Q: One aspartate stands out on the helical face of this target, because the starting nanobody holds it with two positively charged side chains. The target is 5-carboxymethyl-2-hydroxymuconate delta isomerase from Aliicoccus persicus, possibly a single domain of it. Which aspartate is it, and what surrounds it?
Target sequence: MPHLYIEYTDNLDIDITRLLSVSQKALLEFPDIIPVGGLRIRAVKHTDYIIADGQANDGFVHLILKLGAGRTDQVKDEITQHLFDAVSNALDEIFDSQSIALSLELHEFTHPTLKRNNIHARFKK
Starting nanobody: QVQLVESGGGLVQAGGSLRLSCAASGFPISKNYMAWYRQAPGKEREWVAAIGGRGGFTKYADSVKGRFTISRDNAKNTVYLQMNSLKPEDTAVYYCYVVQGRRYWGQGTQVTVSA

A: It is Asp92 of the target, paired with the binder's Lys31 in CDR1 and Arg54 in CDR2. Nearby lie target residues Glu78, Gln81, His82, Phe84, Asp85, Ser88 and Asn89, so the surface mixes acids, polar groups and an aromatic ring. CDR3 reaches Glu29 and Phe30 as well. Binder residues are counted straight along the chain, not by an antibody scheme. Structures and binding outcomes alike are computed from modelled interfaces, not measured. "The parent sequence" means the best design so far; a mutant replaces it only if it is predicted to bind better.

Q: Take R54F in CDR2 together with V99L in CDR3. Does this mutant lose affinity for the target?

A: No, it is predicted to gain affinity, and both mutations carry forward. Arg54 bonds to Asn89 and pairs with Asp92; Phe54 gives that up but packs against Phe84, Asp85, Ser88 and Asn89, keeping its backbone hydrogen bond to Asp85. Leu99 touches the same Glu29, Phe30 and His82 as Val99 did. A likely reason is the added hydrophobic contact, though the two mutations are not separated.

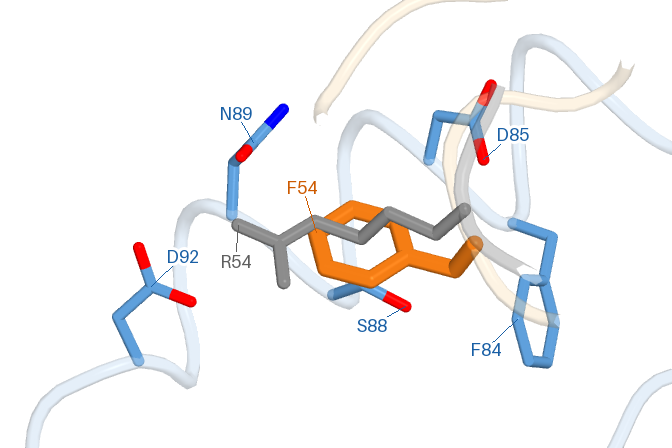
Close-up of R54F with target residues Phe84, Asp85, Ser88, Asn89 and Asp92 in blue, the old side chain in gray and the new one in orange. In every panel, a dashed line is a polar contact in that particular model; the text goes by what most predictions agree on, which may be fewer bonds.

Q: Now F54N, with L99F. How does this pair alter the way the binder recognises the target?

A: Recognition is predicted to worsen greatly, so the parent sequence stays. Phe54 packs on four target residues and Leu99 on three, but the model finds no dependable placement for the mutant. Asparagine is small and polar, so it probably cannot replace the aromatic contact at 54; the share due to L99F is unknown.

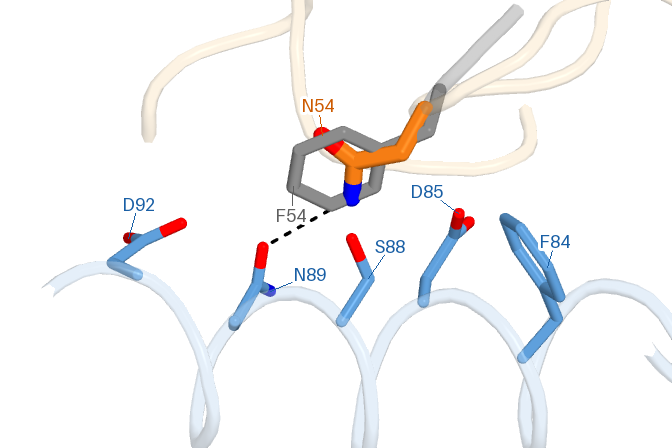
Close-up of F54N beside target residues Phe84, Asp85, Ser88, Asn89 and Asp92.

Q: Is a mutant with F57L in CDR2 and G101N in CDR3 going to bind the target worse?

A: No, about equally, according to the prediction, and neither mutation is kept. Phe57 only grazes Gln81, and Leu57 has no steady contact at all. Position 101 stays at the edge of Glu29 with either residue. Little contact is at stake, which probably explains the small effect.

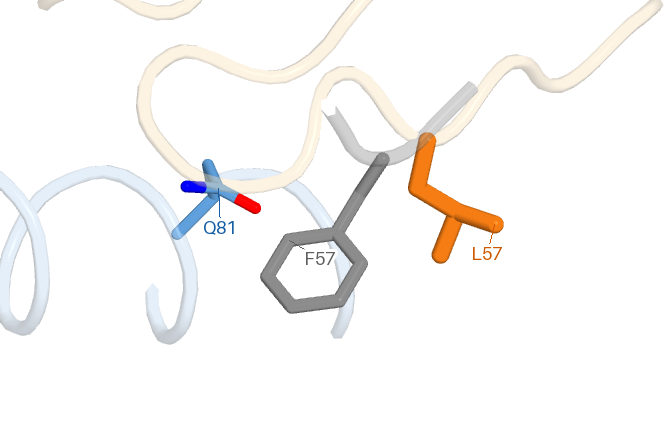
Close-up of F57L, with target residue Gln81 drawn.

Q: What happens to affinity for the target when F54L and F57Y are introduced into the binder?

A: Predicted affinity falls sharply, and the parent sequence is unchanged. Phe54 covers Phe84, Asp85, Ser88 and Asn89, while Phe57 lightly meets Gln81. The mutant's pose is too uncertain to read new contacts from. Leucine is hydrophobic but has no aromatic ring, which may matter beside Phe84, though F57Y could share the blame.

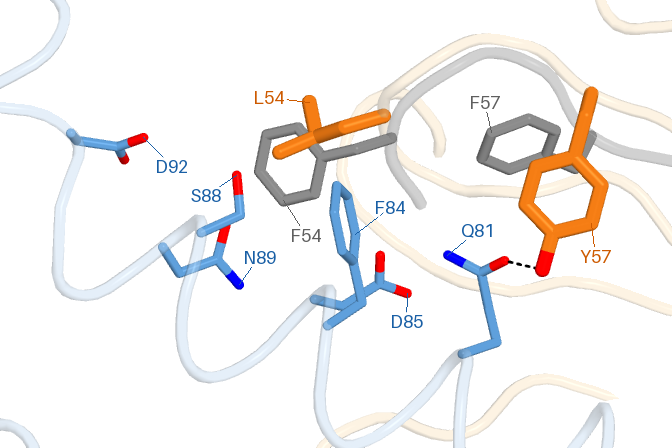
Close-up of F54L and F57Y, with target residues Gln81, Phe84, Asp85, Ser88, Asn89 and Asp92 drawn.

Q: Would a mutant with G52F and F57W, both in CDR2, bind the target less well than the parent sequence?

A: Yes, far less well by prediction, so both are dropped. Gly52 and Phe57 each make only slight contact with Gln81, and no trustworthy pose emerges once they change. Two bulkier side chains near one glutamine may crowd the loop, but the pair cannot be untangled.

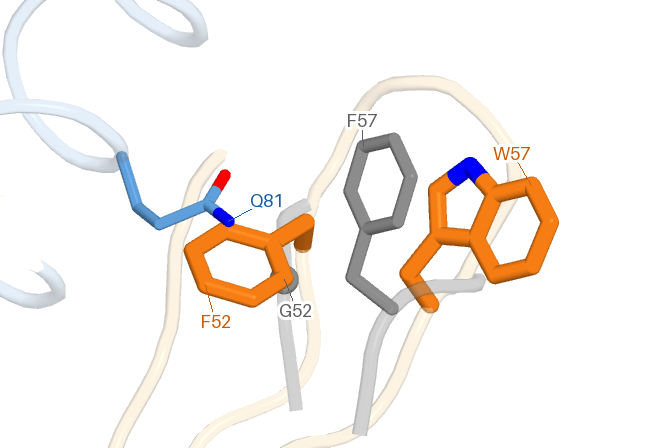
Close-up of G52F and F57W near target residue Gln81.

Q: G53P comes alone, also in CDR2. What is its expected binding outcome?

A: Probably much diminished binding, and glycine stays. Gly53 gives Asp85 a backbone hydrogen bond. Proline has no backbone N-H and is rigid, so it likely disturbs this stretch of loop. The modelled complex is no longer reliable, and here a single mutation accounts for the whole change.

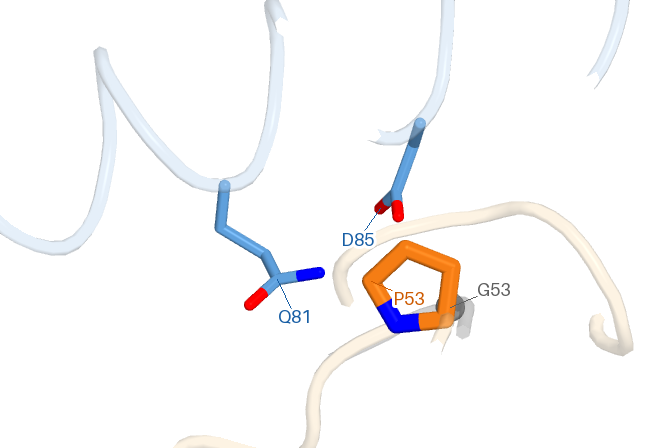
Close-up of G53P, the mutant laid onto the earlier design's pose, with target residues Gln81 and Asp85 drawn.

Q: Does the mutant carrying F57V and L99E lose affinity for the target?

A: Yes, a large loss is predicted, and the parent sequence remains. Leu99 packs on Glu29, Phe30 and His82, while Phe57 has only a light touch on Gln81. The model cannot place the mutant with confidence. Glutamate brings negative charge close to the target's Glu29, a plausible source of repulsion, though F57V changes at the same time.

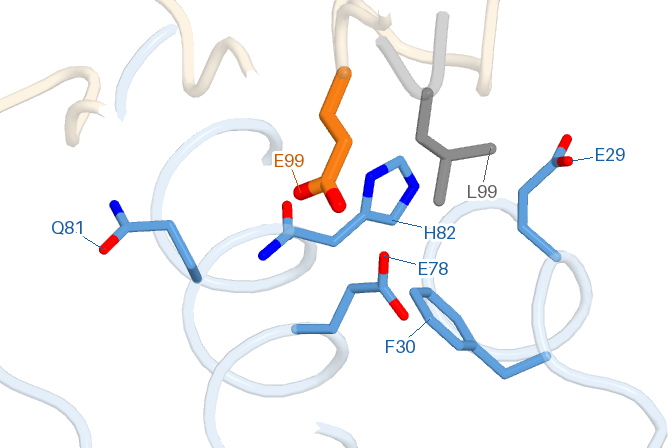
Close-up of L99E with target residues Glu29, Phe30, Glu78, Gln81 and His82.

Q: How does Y33K in CDR1, joined by F54W, alter the way the binder recognises the target?

A: Predicted recognition worsens greatly, and neither mutation is adopted. Tyr33 packs on Glu78 and Gln81 and offers Asp85 a backbone hydrogen bond; Phe54 packs on its four neighbours. No clear pose replaces them. Lysine's charge might suit nearby acids, but it lacks Tyr33's aromatic surface, and tryptophan is larger than phenylalanine. Either change could be responsible.

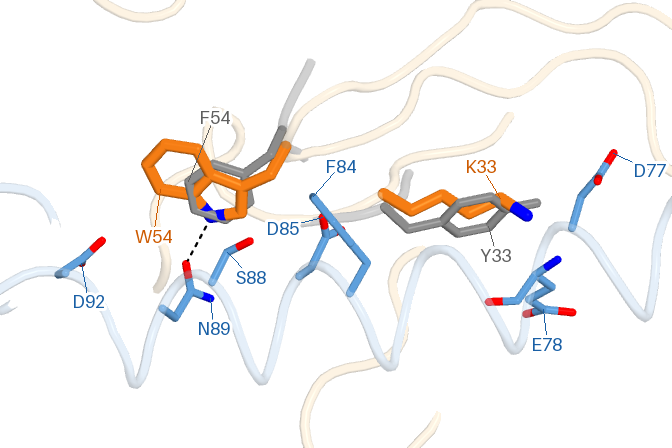
Close-up of F54W and Y33K, with target residues Asp77, Glu78, Phe84, Asp85, Ser88, Asn89 and Asp92 drawn.

Q: Is the N32Y mutant, a single change in CDR1, going to bind the target worse?

A: No, better, the prediction says, and Tyr32 joins the parent sequence. Asn32 lightly touches Asp85; Tyr32 touches Asp85 and Asn89, also lightly. Meanwhile Leu99 stops packing on Glu29. The larger aromatic side chain may help by reaching a second residue, but these small contacts explain the gain only in part.

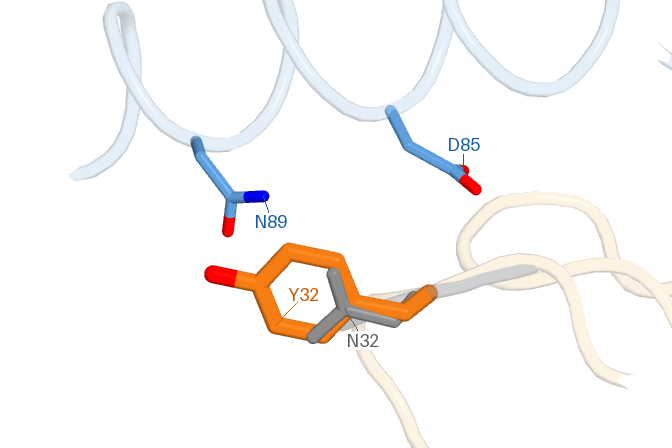
Close-up of N32Y beside target residues Asp85 and Asn89.

Q: What happens to affinity for the target when Y33R and G52S are introduced into the binder?

A: Affinity is predicted to fall steeply, so the parent sequence holds. Tyr33 still packs on Glu78 and Gln81, and Gly52 brushes Gln81. With arginine and serine there, the model commits to no pose. As with lysine at 33, a positive charge apparently does not make up for the lost aromatic ring, although G52S clouds the comparison.

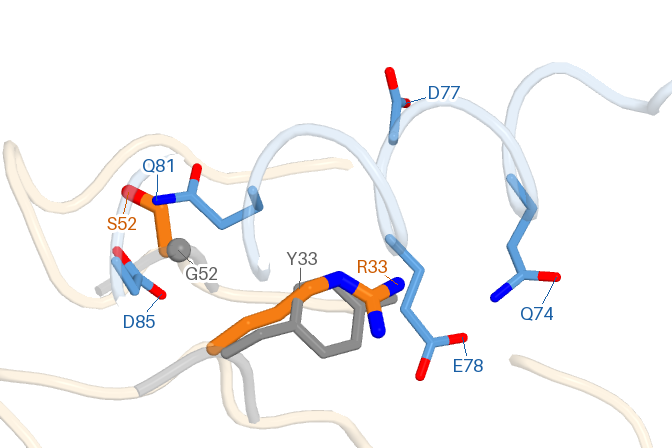
Close-up of Y33R and G52S, the mutant laid onto the earlier design's pose, with target residues Gln74, Asp77, Glu78, Gln81 and Asp85.

Q: Would a mutant with G55F in CDR2 and Y97K in CDR3 bind the target less well than the parent sequence?

A: Yes, much less well in the prediction, and both are rejected. Tyr97 packs on Glu78 and hydrogen-bonds to it, while Gly55 sits lightly by Phe84. The mutant yields no reliable contacts. Lysine could in principle pair with Glu78, but it loses tyrosine's aromatic surface; the bulk of Phe55 may also contribute.

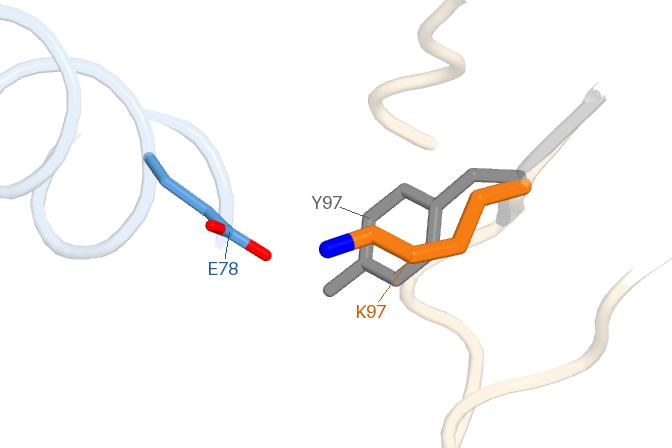
Close-up of Y97K, the mutant laid onto the earlier design's pose, with target residue Glu78 drawn.

Q: What is the expected binding outcome of G55S with F57S?

A: Probably improved binding, and both serines enter the parent sequence. Gly55 barely meets Phe84, and Phe57 now packs on Asp77 and Gln81. In the mutant, Ser55 and Ser57 each hydrogen-bond to Gln81, while Phe54 loses a backbone hydrogen bond to that same residue. Small polar side chains plausibly suit the polar glutamine, but the gain belongs to the pair.

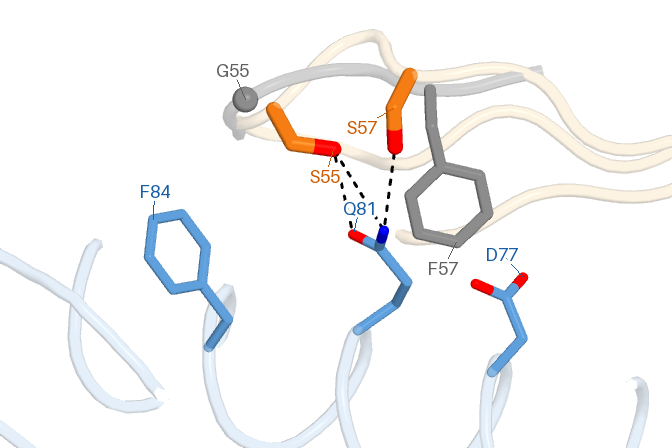
Close-up of F57S and G55S around target residues Asp77, Gln81 and Phe84.

Q: Does the mutant with S55D and R103E, the latter in CDR3, lose affinity for the target?

A: Yes, heavily, by prediction, and the parent sequence is kept. Ser55 hydrogen-bonds to Gln81, and the side chain of Arg103 hydrogen-bonds to the backbone of Glu29. The mutant has no settled pose. Both mutations add negative charge to a binder facing an acidic surface, so repulsion is a reasonable inference.

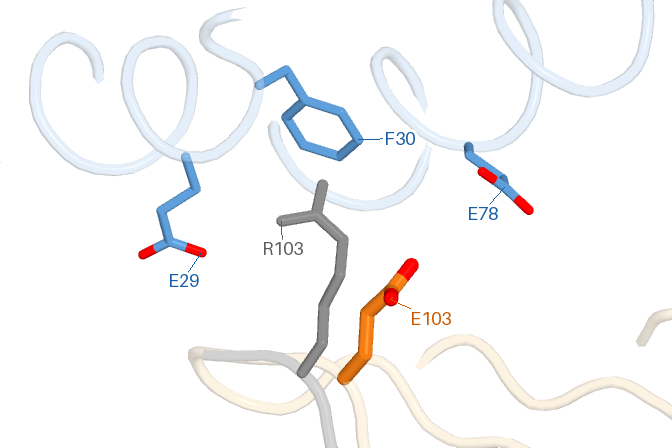
Close-up of R103E, with target residues Glu29, Phe30 and Glu78 drawn.

Q: How do P28T in CDR1 and R102P in CDR3 alter the way the binder recognises the target?

A: Recognition is predicted to improve, and both mutations are carried forward. Yet position 28 has no steady contact before or after, Pro102 gives up Arg102's slight touch on Glu29, and Ser57 loses its hydrogen bond to Gln81. The contacts do not explain this gain.

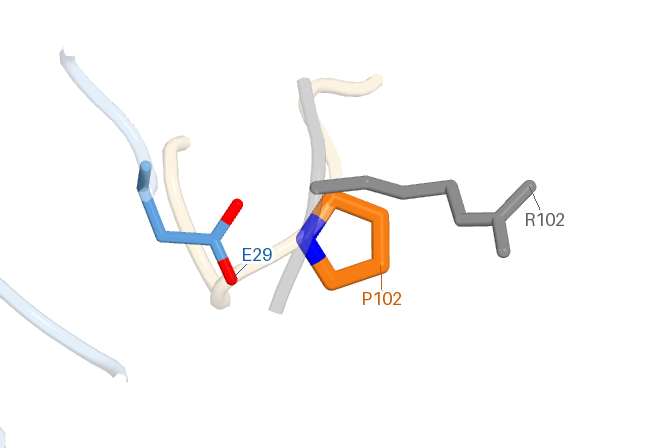
Close-up of R102P near target residue Glu29.

Q: Is a mutant with G52L and L99M going to bind the target worse?

A: Yes, far worse, the model predicts, so neither is kept. Leu52 packs on Gln81, and Met99 packs on Glu29, Phe30 and His82, where Leu99 meets Phe30, Glu78 and His82. Backbone hydrogen bonds disappear, however: Lys31's to Asn89, and those of Gly53 and Phe54 to Asp85. Bulk at 52 may shift the loop, but L99M is not ruled out.

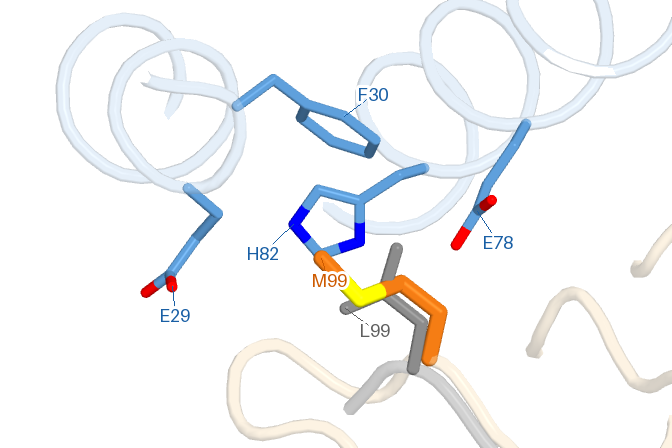
Close-up of L99M with target residues Glu29, Phe30, Glu78 and His82.

Q: What happens to affinity for the target when Y32D and G53R are introduced into the binder?

A: Predicted affinity drops by a large margin, and the parent sequence stands. Tyr32 lightly touches Asp85 and Asn89, and Gly53 holds Asp85 through its backbone. The mutant's contacts cannot be read with confidence. Asp32 would put a negative charge near Asp85, which is probably unfavorable, while Arg53 adds bulk where glycine sits.

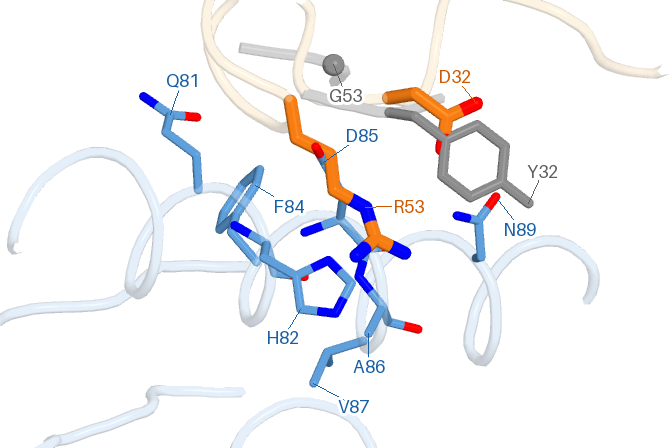
Close-up of G53R and Y32D, the mutant laid onto the earlier design's pose, with target residues Gln81, His82, Phe84, Asp85, Ala86, Val87 and Asn89.

Q: Would a mutant with F54T and L99F bind the target less well than the parent sequence?

A: Yes, far less well, as predicted. The parent sequence is retained. Thr54 keeps the backbone hydrogen bond to Asp85 and adds a side-chain one, but packs only on Asp85 and Ser88, leaving Phe84 and Asn89. Phe99 keeps Leu99's three neighbours. The smaller side chain at 54 likely costs hydrophobic contact, though L99F could matter too.

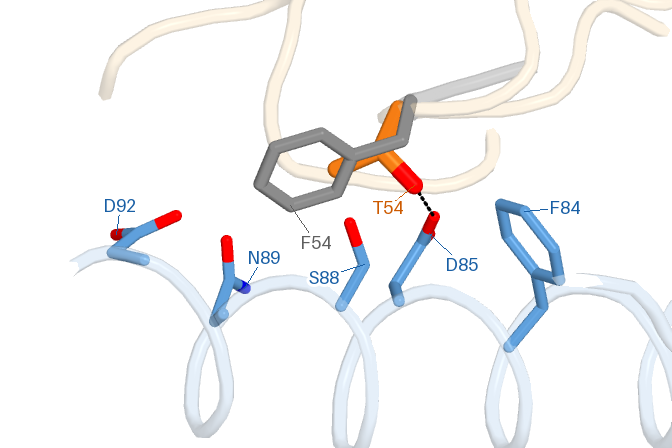
Close-up of F54T beside target residues Phe84, Asp85, Ser88, Asn89 and Asp92.

Q: What is the expected binding outcome of Y32H with G101H?

A: Probably diminished binding, by a plain margin rather than a large one, and neither is adopted. His32 makes the same light contacts as Tyr32. His101 packs on and hydrogen-bonds to Glu29, Ser57 regains its bond to Gln81, and Arg103 forms a salt bridge with Glu29. On contacts alone this looks favorable, so they leave the decline unexplained.

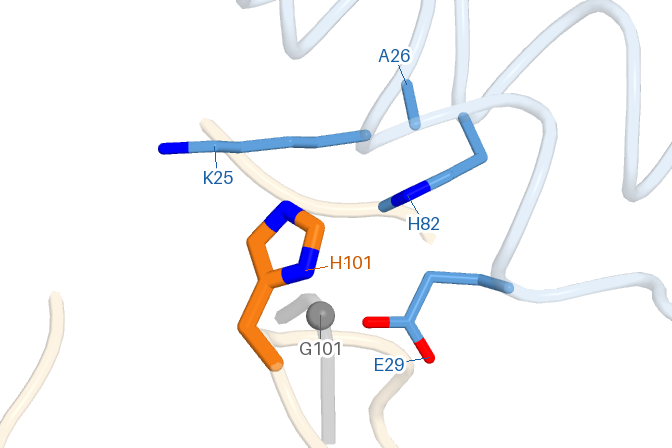
Close-up of G101H, with target residues Lys25, Ala26, Glu29 and His82 drawn.

Q: Does the mutant with G53F and L99R lose affinity for the target?

A: Yes, a large loss is predicted, and the parent sequence is unchanged. Phe53 packs on His82, Asp85 and Ala86, and Arg99 forms salt bridges with Asp32 and Glu78. But Lys31 loses its contacts with Asn89 and its salt bridge to Asp92, and position 99 no longer packs on His82. The new charge pairs seem not to compensate for what is lost.

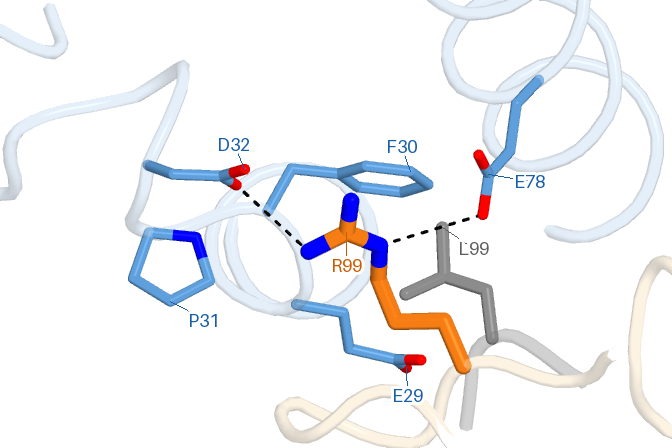
Close-up of L99R, the old binder laid onto the new pose, with target residues Glu29, Phe30, Pro31, Asp32 and Glu78.

Q: Which design is the overall best, then?

A: It is the parent sequence carrying P28T, N32Y, R54F, G55S, F57S, V99L and R102P, predicted to bind far better than the start.
Best design: QVQLVESGGGLVQAGGSLRLSCAASGFTISKYYMAWYRQAPGKEREWVAAIGGFSGSTKYADSVKGRFTISRDNAKNTVYLQMNSLKPEDTAVYYCYVLQGPRYWGQGTQVTVSA

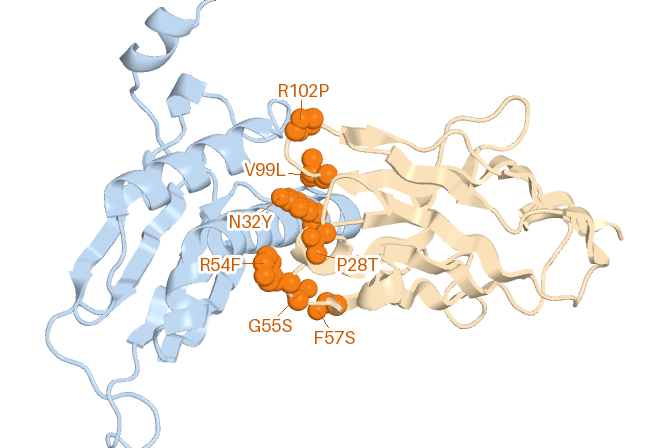
The whole complex, target in pale blue and binder in pale orange, with side chains that differ from the start shown as orange spheres.

Q: What does this target want from a binder?

A: The predictions favor an aromatic and hydrophobic core framed by a few polar and positive contacts. Phe54 is central, covering Phe84, Asp85, Ser88 and Asn89; Asn, Leu, Trp and Thr all fare far worse there, though always alongside another mutation. Leu99 fills the CDR3 side against Phe30, Glu78 and His82, and no replacement tried with a partner improves on it. Tyr33 and Tyr97 supply aromatic surface near Glu78, where lysine or arginine looks like a poor exchange.

Around that core, Lys31 pairs with Asp92, Arg103 reaches the backbone of Glu29, and small serines at 55 and 57 suit the area by Gln81. Tyr32 helps on its own. Gly53 is best left alone: proline by itself is badly predicted, and arginine and phenylalanine do poorly in company. Larger residues at Gly52 also look risky, again only in pairs. Above all, avoid adding acids to the binder: every mutant that does so is predicted to be far worse, though none tests an acid alone.